# Side-chain swaps in a minibinder against ATP synthase subunit delta

The target is the F0F1 ATP synthase subunit delta from Nautiliaceae.

Target sequence: MIVDKYVKALLLSLNENEVVEVYEAVAKLSLVAKEPKFILLVKSPLLTVDEKVDFLSKTAECENSKFKNFLRILIENKRIDLIKEIYKKLYAEVSKMFNTYAGTVIGKVSEDTLKAIEDKLSKEFNATIKLKLKDEDLKGIKVLVDVLDVEIAVVEDRIKQNLIDTIIKAI

Starting binder sequence: SPEDERARKLVKIMAGNAKKFLAKLKKNLGTPKQKKYKAQVLITIIIIEQILAATKNPKLKREIRRTIREIKKALKEILANQ

Modelled complex:
């Protein structure tokens, strides 16, 4: 996969300190990649490659020369539109490199319960797991740590179905 | 009370889910999936413990505590056969 090749080449060029800086820069570009201003800039025939690199570098808040060279290569090869896929692959590799994984808990969960889940997952996987709570109107609780292939769902939807079944039987 | 009846139903469903995860854990001991299934059991226990902490009815608290003990005992037995 071409994205894998770009990510491997980038990571081989970076020392440990640079990996975090460049990862965060790629993350910032990934957030804005669908905005009209981003699309218009990267496709413009009126800007030089250097002008495009400078805009993206400032947008990413990263002036590292290896990052700028990476942006140049993507622009010259007409692959800058892959930046979101590059971010996803880079996140997975950087997570493995630092043994630190982000995850999400969706649902109504107390702070104490969130911490308990985080601690149990970290212990079970022998890793640093950091969870963010999304307090959504989910009819259950979901725990997601995508890079570790962890999806745990505890379903309140089954409760709703069981209640409906109970009412039908009473009729 | 309506809160007590909701808690009882939640715990019953979660206990059913825990039995499913325990069965999967038993089938996958010594495989890469063991960690996932063990984690699912442990997280289910944690969520039931949250329900226990929010429950005031003494009879219902005893029922929920019994459920947690049964899940923990089953987990311990499965892991001891490793």
């Amino acid at each position: 996969m071409i994205v894998d090749k770009y990510v491997k080449a980038l990571l081989l060029s970076l020392n440990e300190n640079e990996v975090v800086e460049v990862y965060e820069a790629v993350a910032k570009l990934s957030l804005v990649a669908k905005e009209p201003k981003f699309i218009l800039l990267v496709k413009s025939p009126l800007l030089t490659v250097d002008e495009k690199v400078d805009f993206l570098s400032k947008t990413a808040e990263c002036e590292n020369s290896k990052f700028k060279n990476f942006l140049r290569i993507l622009i010259e090869n007409k692959r800058i539109d892959l930046i979101k896929e590059i971010y996803k692959k880079l996140y997975a590799e950087v997570s493995k490199m630092f043994n630190t994984y982000a995850g999400t808990v969706i649902g109504k969960v107390s702070e104490d319960t969130l911490k308990a889940i985080e601690d149990k997952l970290s212990k079970e996987f022998n890793a640093t797991i950091k969870l963010k709570l999304k307090d959504e109107d989910l009819k259950g609780i979901k725990v997601l740590v995508d890079v570790l292939d962890v999806e745990i769902a505890v379903v309140e939807d089954r409760i709703k179905q069981n209640l409906i079944d109970t009412i039908i039987k009473a009729i | 009370s309506p809160e007590d009846e909701r808690a009882r139903k939640l715990v019953k469903i979660m206990a059913g889910n825990a039995k499913k995860f325990l069965a999967k854990l038993k089938k996958n001991l010594g495989t890469p999936k063991q960690k996932k299934y063990k984690a699912q059991v442990l997280i289910t226990i944690i969520i039931i413990e949250q329900i226990l902490a929010a429950t005031k009815n003494p009879k219902l608290k005893r029922e929920i505590r019994r459920t947690i003990r049964e899940i923990k005992k089953a987990l311990k037995e499965i892991l001891a056969n490793q």

None of these binders has been made or tested, so every structure and binding outcome is a prediction.

## Design 1: L10D

The binder's L10, in helix 1, rests against target E156 and is changed to aspartate. The predicted outcome for binding is essentially no change.

D10 has no lasting target contact. Binder R6 also loses its salt bridge to target E156, and binder Q50 loses a hydrogen bond to target S110. The contacts do not explain why these losses cost so little. The starting sequence remains the working design.

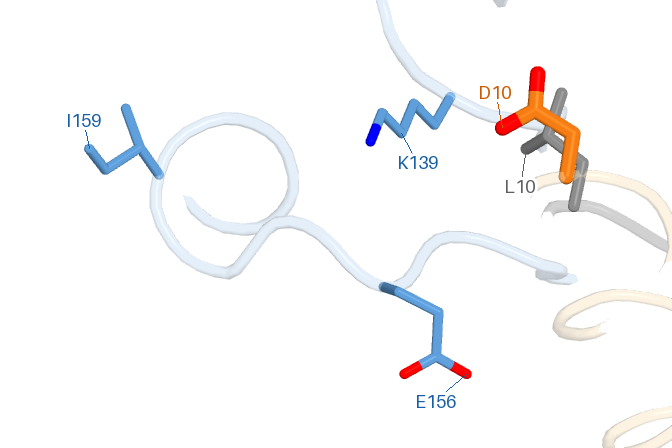
L10D near target K139, E156 and I159, with the old side chain in gray, the new one in orange and target residues in blue. In every panel, a dashed line is a polar contact in that particular model; some don't hold up in repeat predictions, and the text doesn't count them.

## Design 2: Q40W

In helix 2, binder Q40 hydrogen-bonds to the backbone of target E151 and touches target I152. What Q40W does to predicted binding is weaken it.

The variant cannot be placed reliably on the target. A bulky indole probably cannot reproduce the slender amide's hydrogen bond in this space. Q40 stays.

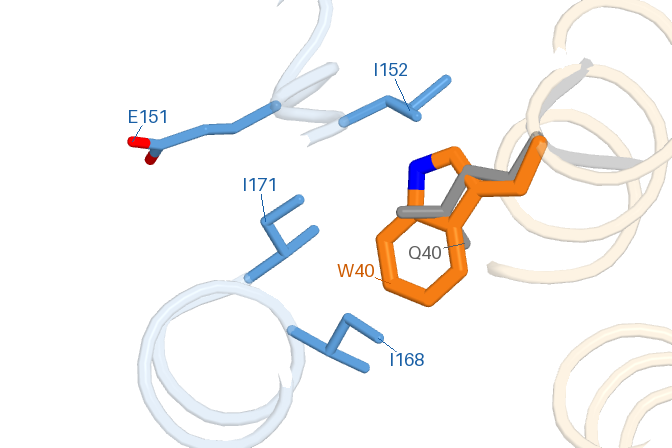
Q40W with target E151, I152, I168 and I171.

## Design 3: I43M

Binder I43, in helix 2, sits among the target's hydrophobic I117, L121 and I152. The expected effect of I43M on affinity is strongly detrimental.

No dependable bound structure emerges. Methionine is also hydrophobic, which suggests that its longer, unbranched shape is the problem. The swap is dropped.

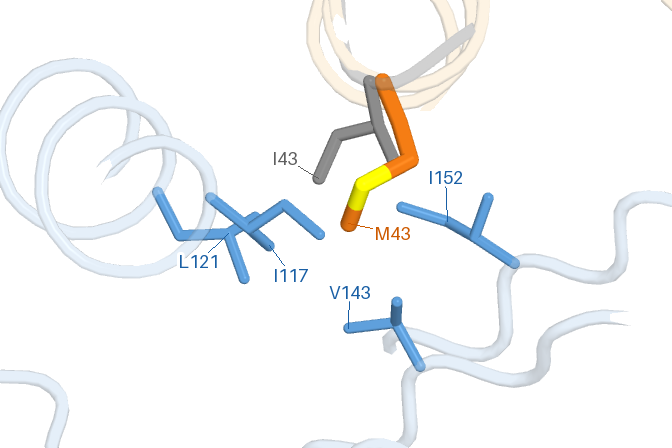
I43M laid onto the earlier design's pose, with target I117, L121, V143 and I152.

## Design 4: I43Q

Through I43Q, the same binder position facing target I117, L121 and I152 receives an amide, and predicted affinity falls sharply.

The new contacts are uncertain. Glutamine reaches farther than isoleucine and would likely bury a polar group without hydrogen-bond partners. The working design is unchanged.

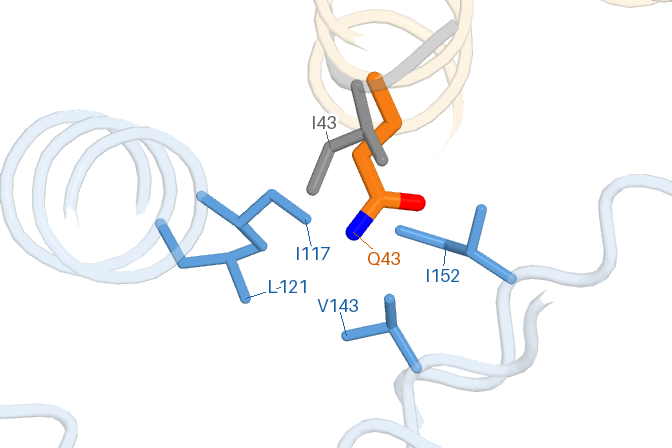
I43Q overlaid on the earlier design's pose, beside target I117, L121, V143 and I152.

## Design 5: T44Y

Binder T44, in helix 2, makes no consistent contact with the target. When binding is modelled for T44Y, the result is a large loss relative to the working design.

The variant has no well-defined placement. Tyrosine may need more room than this spot offers, pushing the neighboring contacts apart. T44 is retained.

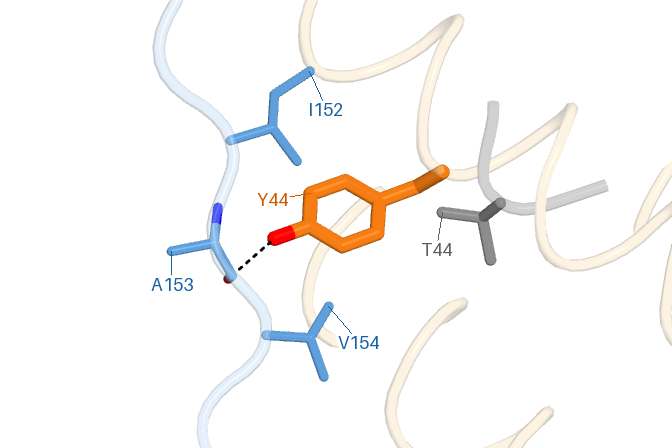
T44Y with target I152, A153 and V154.

## Design 6: I47W

Binder I47, in helix 2, leans on target I141. With tryptophan in its place, the predicted grip on the target loosens.

Where the ring would settle is unclear, but it plausibly crowds a surface that accommodates isoleucine. I47 stays.

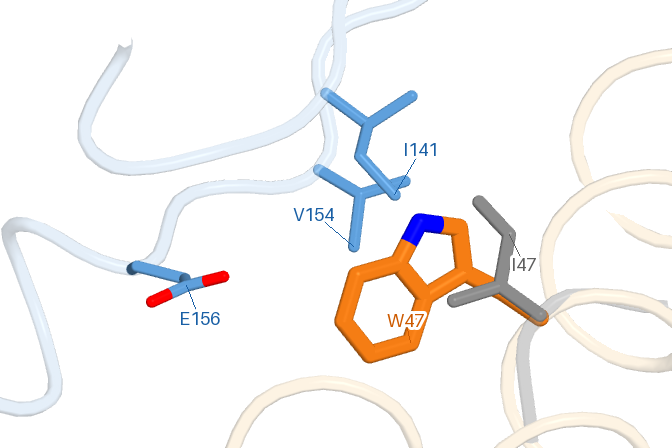
I47W laid onto the earlier design's pose, with target I141, V154 and E156.

## Design 7: I46M

Binder I46, in helix 2, lies against A116, I117 and K120 on a target helix and is changed to methionine. The computed outcome for binding is a steep decline.

The complex is too uncertain to read contacts from. The two helices may approach too closely for a longer side chain. The swap is set aside.

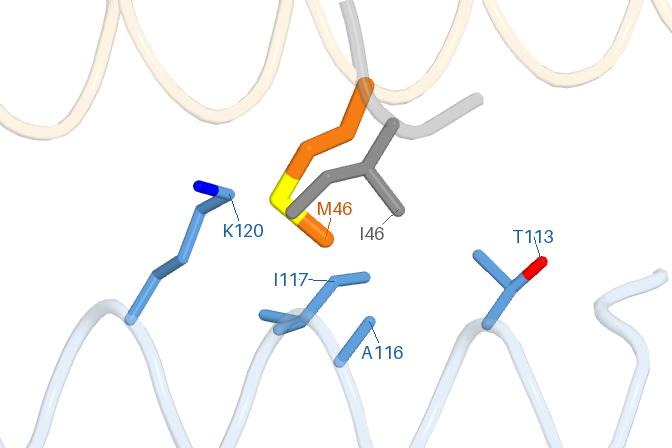
I46M with target T113, A116, I117 and K120.

## Design 8: Q50Y

Binder Q50, in helix 2, hydrogen-bonds to the backbone and side chain of target S110, and both touches and hydrogen-bonds to target T113. Q50Y is predicted to weaken binding greatly.

No trustworthy arrangement is found for this variant. Glutamine's amide can serve several polar partners at once, a geometry that tyrosine's ring and distant hydroxyl probably cannot match. Q50 is kept.

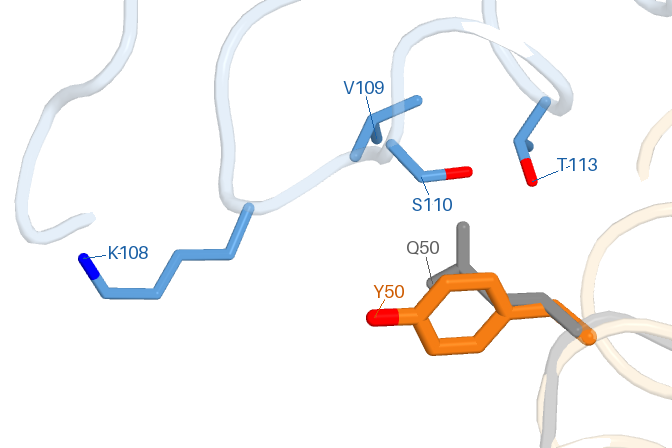
Q50Y overlaid on the earlier design's pose, with target K108, V109, S110 and T113.

## Design 9: I46V

This swap removes one carbon from binder I46, which touches target A116, I117 and K120. The expected effect on affinity is beneficial.

V46 keeps target A116 and K120 but lets go of I117. Meanwhile, binder A39 gains contact with target E124, and binder Q50 with target V109. Taken with the methionine result, this suggests that a short, branched side chain lets helix 2 seat more closely. I46V enters the working design.

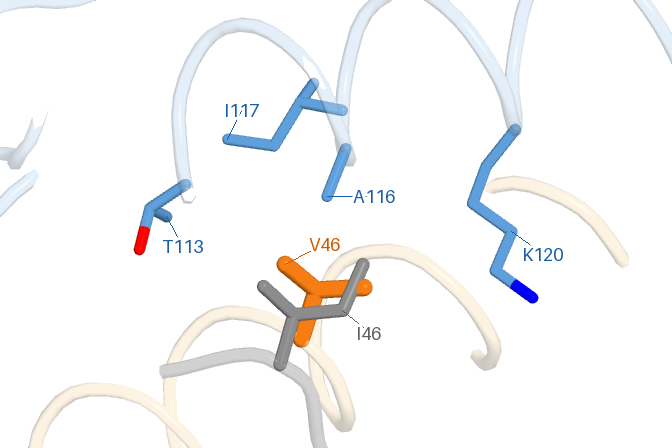
I46V with target T113, A116, I117 and K120.

## Design 10: K36L

Binder K36, in helix 2, touches target D149 and forms a salt bridge with it. The binder is modified through K36L, and its predicted affinity holds roughly steady.

L36 meets target F125, D149 and V150, while binder K35 loses contact with F125. The added hydrophobic packing may simply offset that loss and the missing salt bridge. The working design keeps K36.

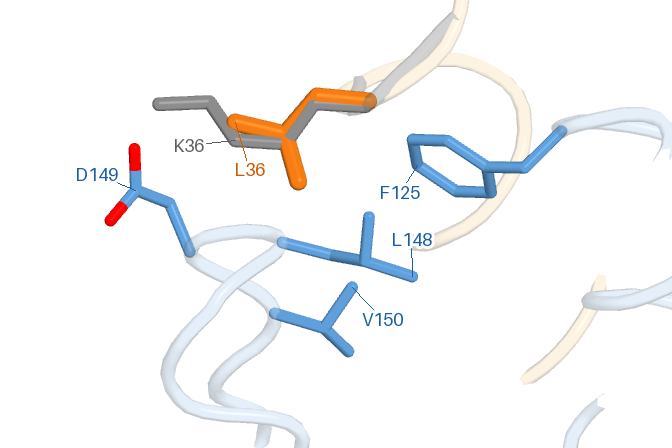
K36L with target F125, L148, D149 and V150.

## Design 11: I43R

Arginine replaces binder I43 amid target I117, L121 and I152. Modelled binding shows a large loss relative to the working design.

The variant finds no convincing bound position. Arginine is long, like methionine and glutamine, and burying its charge in a hydrophobic patch is probably costly too. It is not carried forward.

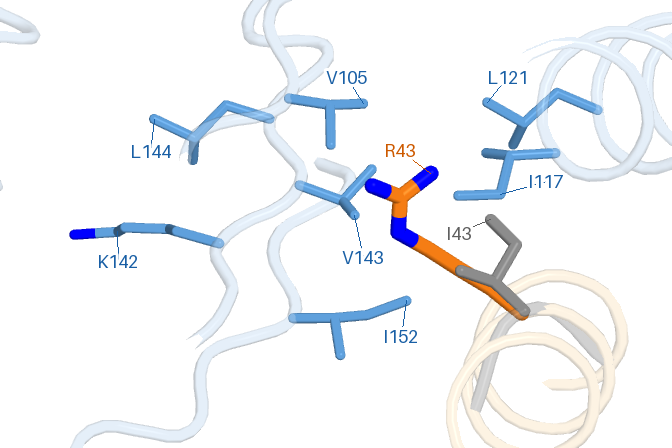
I43R laid onto the earlier design's pose, with target residues including I117, L121, V143 and I152.

## Design 12: I43V

Binder I43, still facing target I117, L121 and I152, becomes valine. The variant's predicted grip on the target tightens.

V43 keeps those partners and adds target V143. Binder V46 picks up target I117, although binder F21 loses target I152. Valine retains isoleucine's branching and hydrophobicity in less volume, so it may nestle in where the longer replacements could not. I43V joins I46V in the working design.

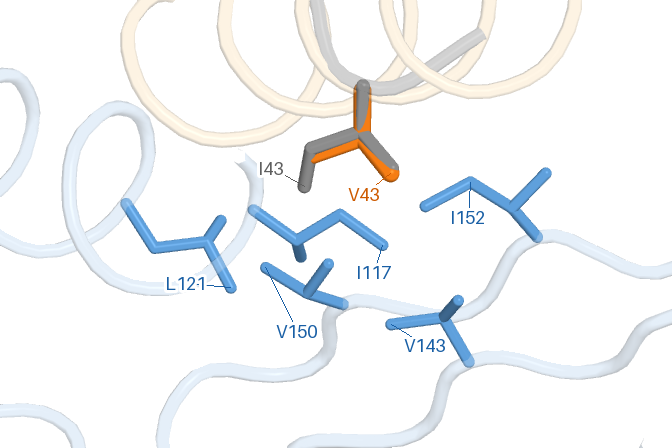
I43V with target I117, L121, V143, V150 and I152.

## Design 13: I13F

Binder I13, in helix 1, contacts target V154 in the working design and is changed to phenylalanine. The predicted outcome for binding is a severe decline.

F13 touches target V154 and V155, but binder R6 and L10 both lose target E156, including the R6 salt bridge. The ring may displace helix 1, though this is tentative, since L10D tolerates similar losses. I13 stays.

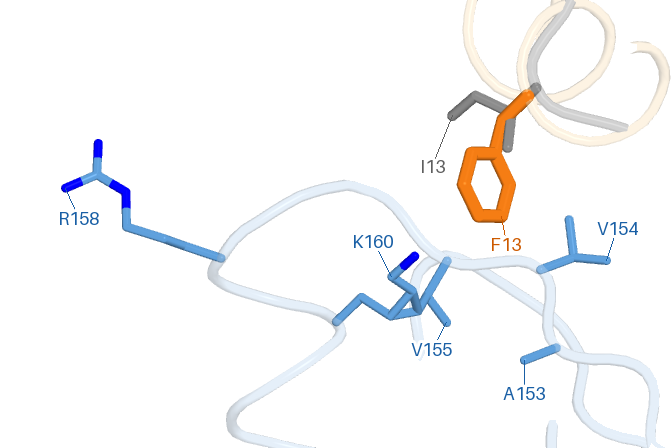
I13F with target A153, V154, V155, R158 and K160.

## Design 14: M14A

Binder M14, in helix 1, also rests on target V154. What M14A does to computed binding is strengthen it.

A14 still reaches V154, and binder L10 gains contacts with target G140, V154 and V155. Binder R6 gives up its packing against target E156 but keeps the salt bridge. Removing bulk likely lets helix 1 lie closer to the target's strands. M14A is carried forward.

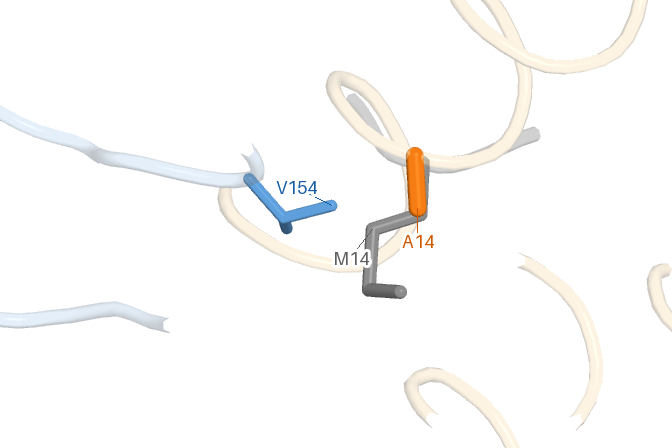
M14A with target V154.

## Design 15: K9R

Binder K9, in helix 1, lies against target E156 and forms a salt bridge with it. No appreciable effect on affinity is expected from K9R.

R9 preserves the salt bridge without the packing, suggesting that either positive side chain serves here. The working design keeps K9.

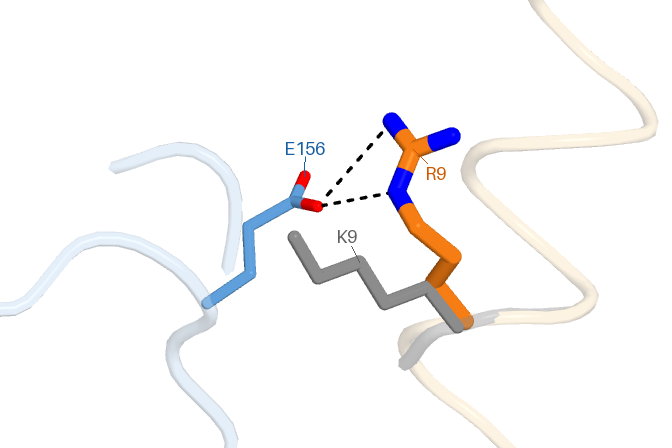
K9R with target E156.

## Design 16: L42E

Binder L42, in helix 2, touches target K120. Through L42E it acquires a negative charge, and predicted affinity stays about level.

E42 still meets K120 but sits near the like-charged target E124. Binder F21 loses target I152, a contact present again in the working design, and binder V43 loses target V143. Attraction to the lysine may balance these costs. L42 is retained.

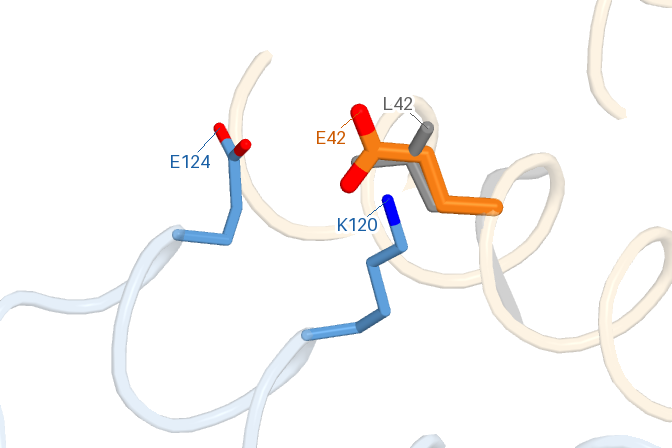
L42E with target K120 and E124.

## The resulting binder

The best design in the series is M14A/I43V/I46V. It is predicted to bind far better than the starting sequence, and its interface is modelled with confidence.

Final binder sequence: SPEDERARKLVKIAAGNAKKFLAKLKKNLGTPKQKKYKAQVLVTIVIIEQILAATKNPKLKREIRRTIREIKKALKEILANQ

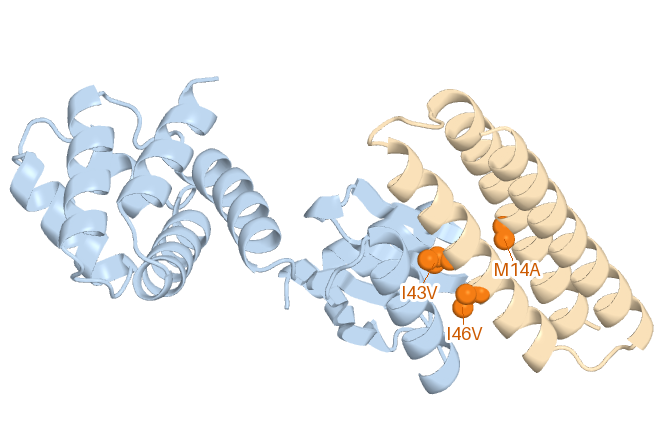
The whole final complex, with the target in pale blue, the binder in pale orange and the side chains changed by M14A/I43V/I46V as orange spheres.

## What this target wants from a binder

The predictions favor compact hydrophobic side chains at the center of the interface. On binder helix 2, V43 fits among target I117, L121, V143 and I152, V46 meets target A116, I117 and K120, and I47 covers target I141 and V154. On helix 1, binder L10, I13 and A14 gather around target V154. Every swap carried forward makes a side chain smaller while keeping it nonpolar.

Around that center, the predictions favor glutamine over the aromatic residues tried at binder positions 40 and 50. Q40 hydrogen-bonds to the backbone of target E151, and Q50 to target K108, S110 and T113. Salt bridges link binder R6 and K9 to target E156, binder K36 to target D149, and binder K38 to target E124. Binder positions 9, 10, 36 and 42 each tolerate the one swap tried, without a predicted gain.

The predictions argue against long side chains at binder positions 43 and 46, even hydrophobic ones, and against large rings at 13, 40, 44, 47 and 50. This target appears to prefer a low-profile binder surface that lets both helices sit close.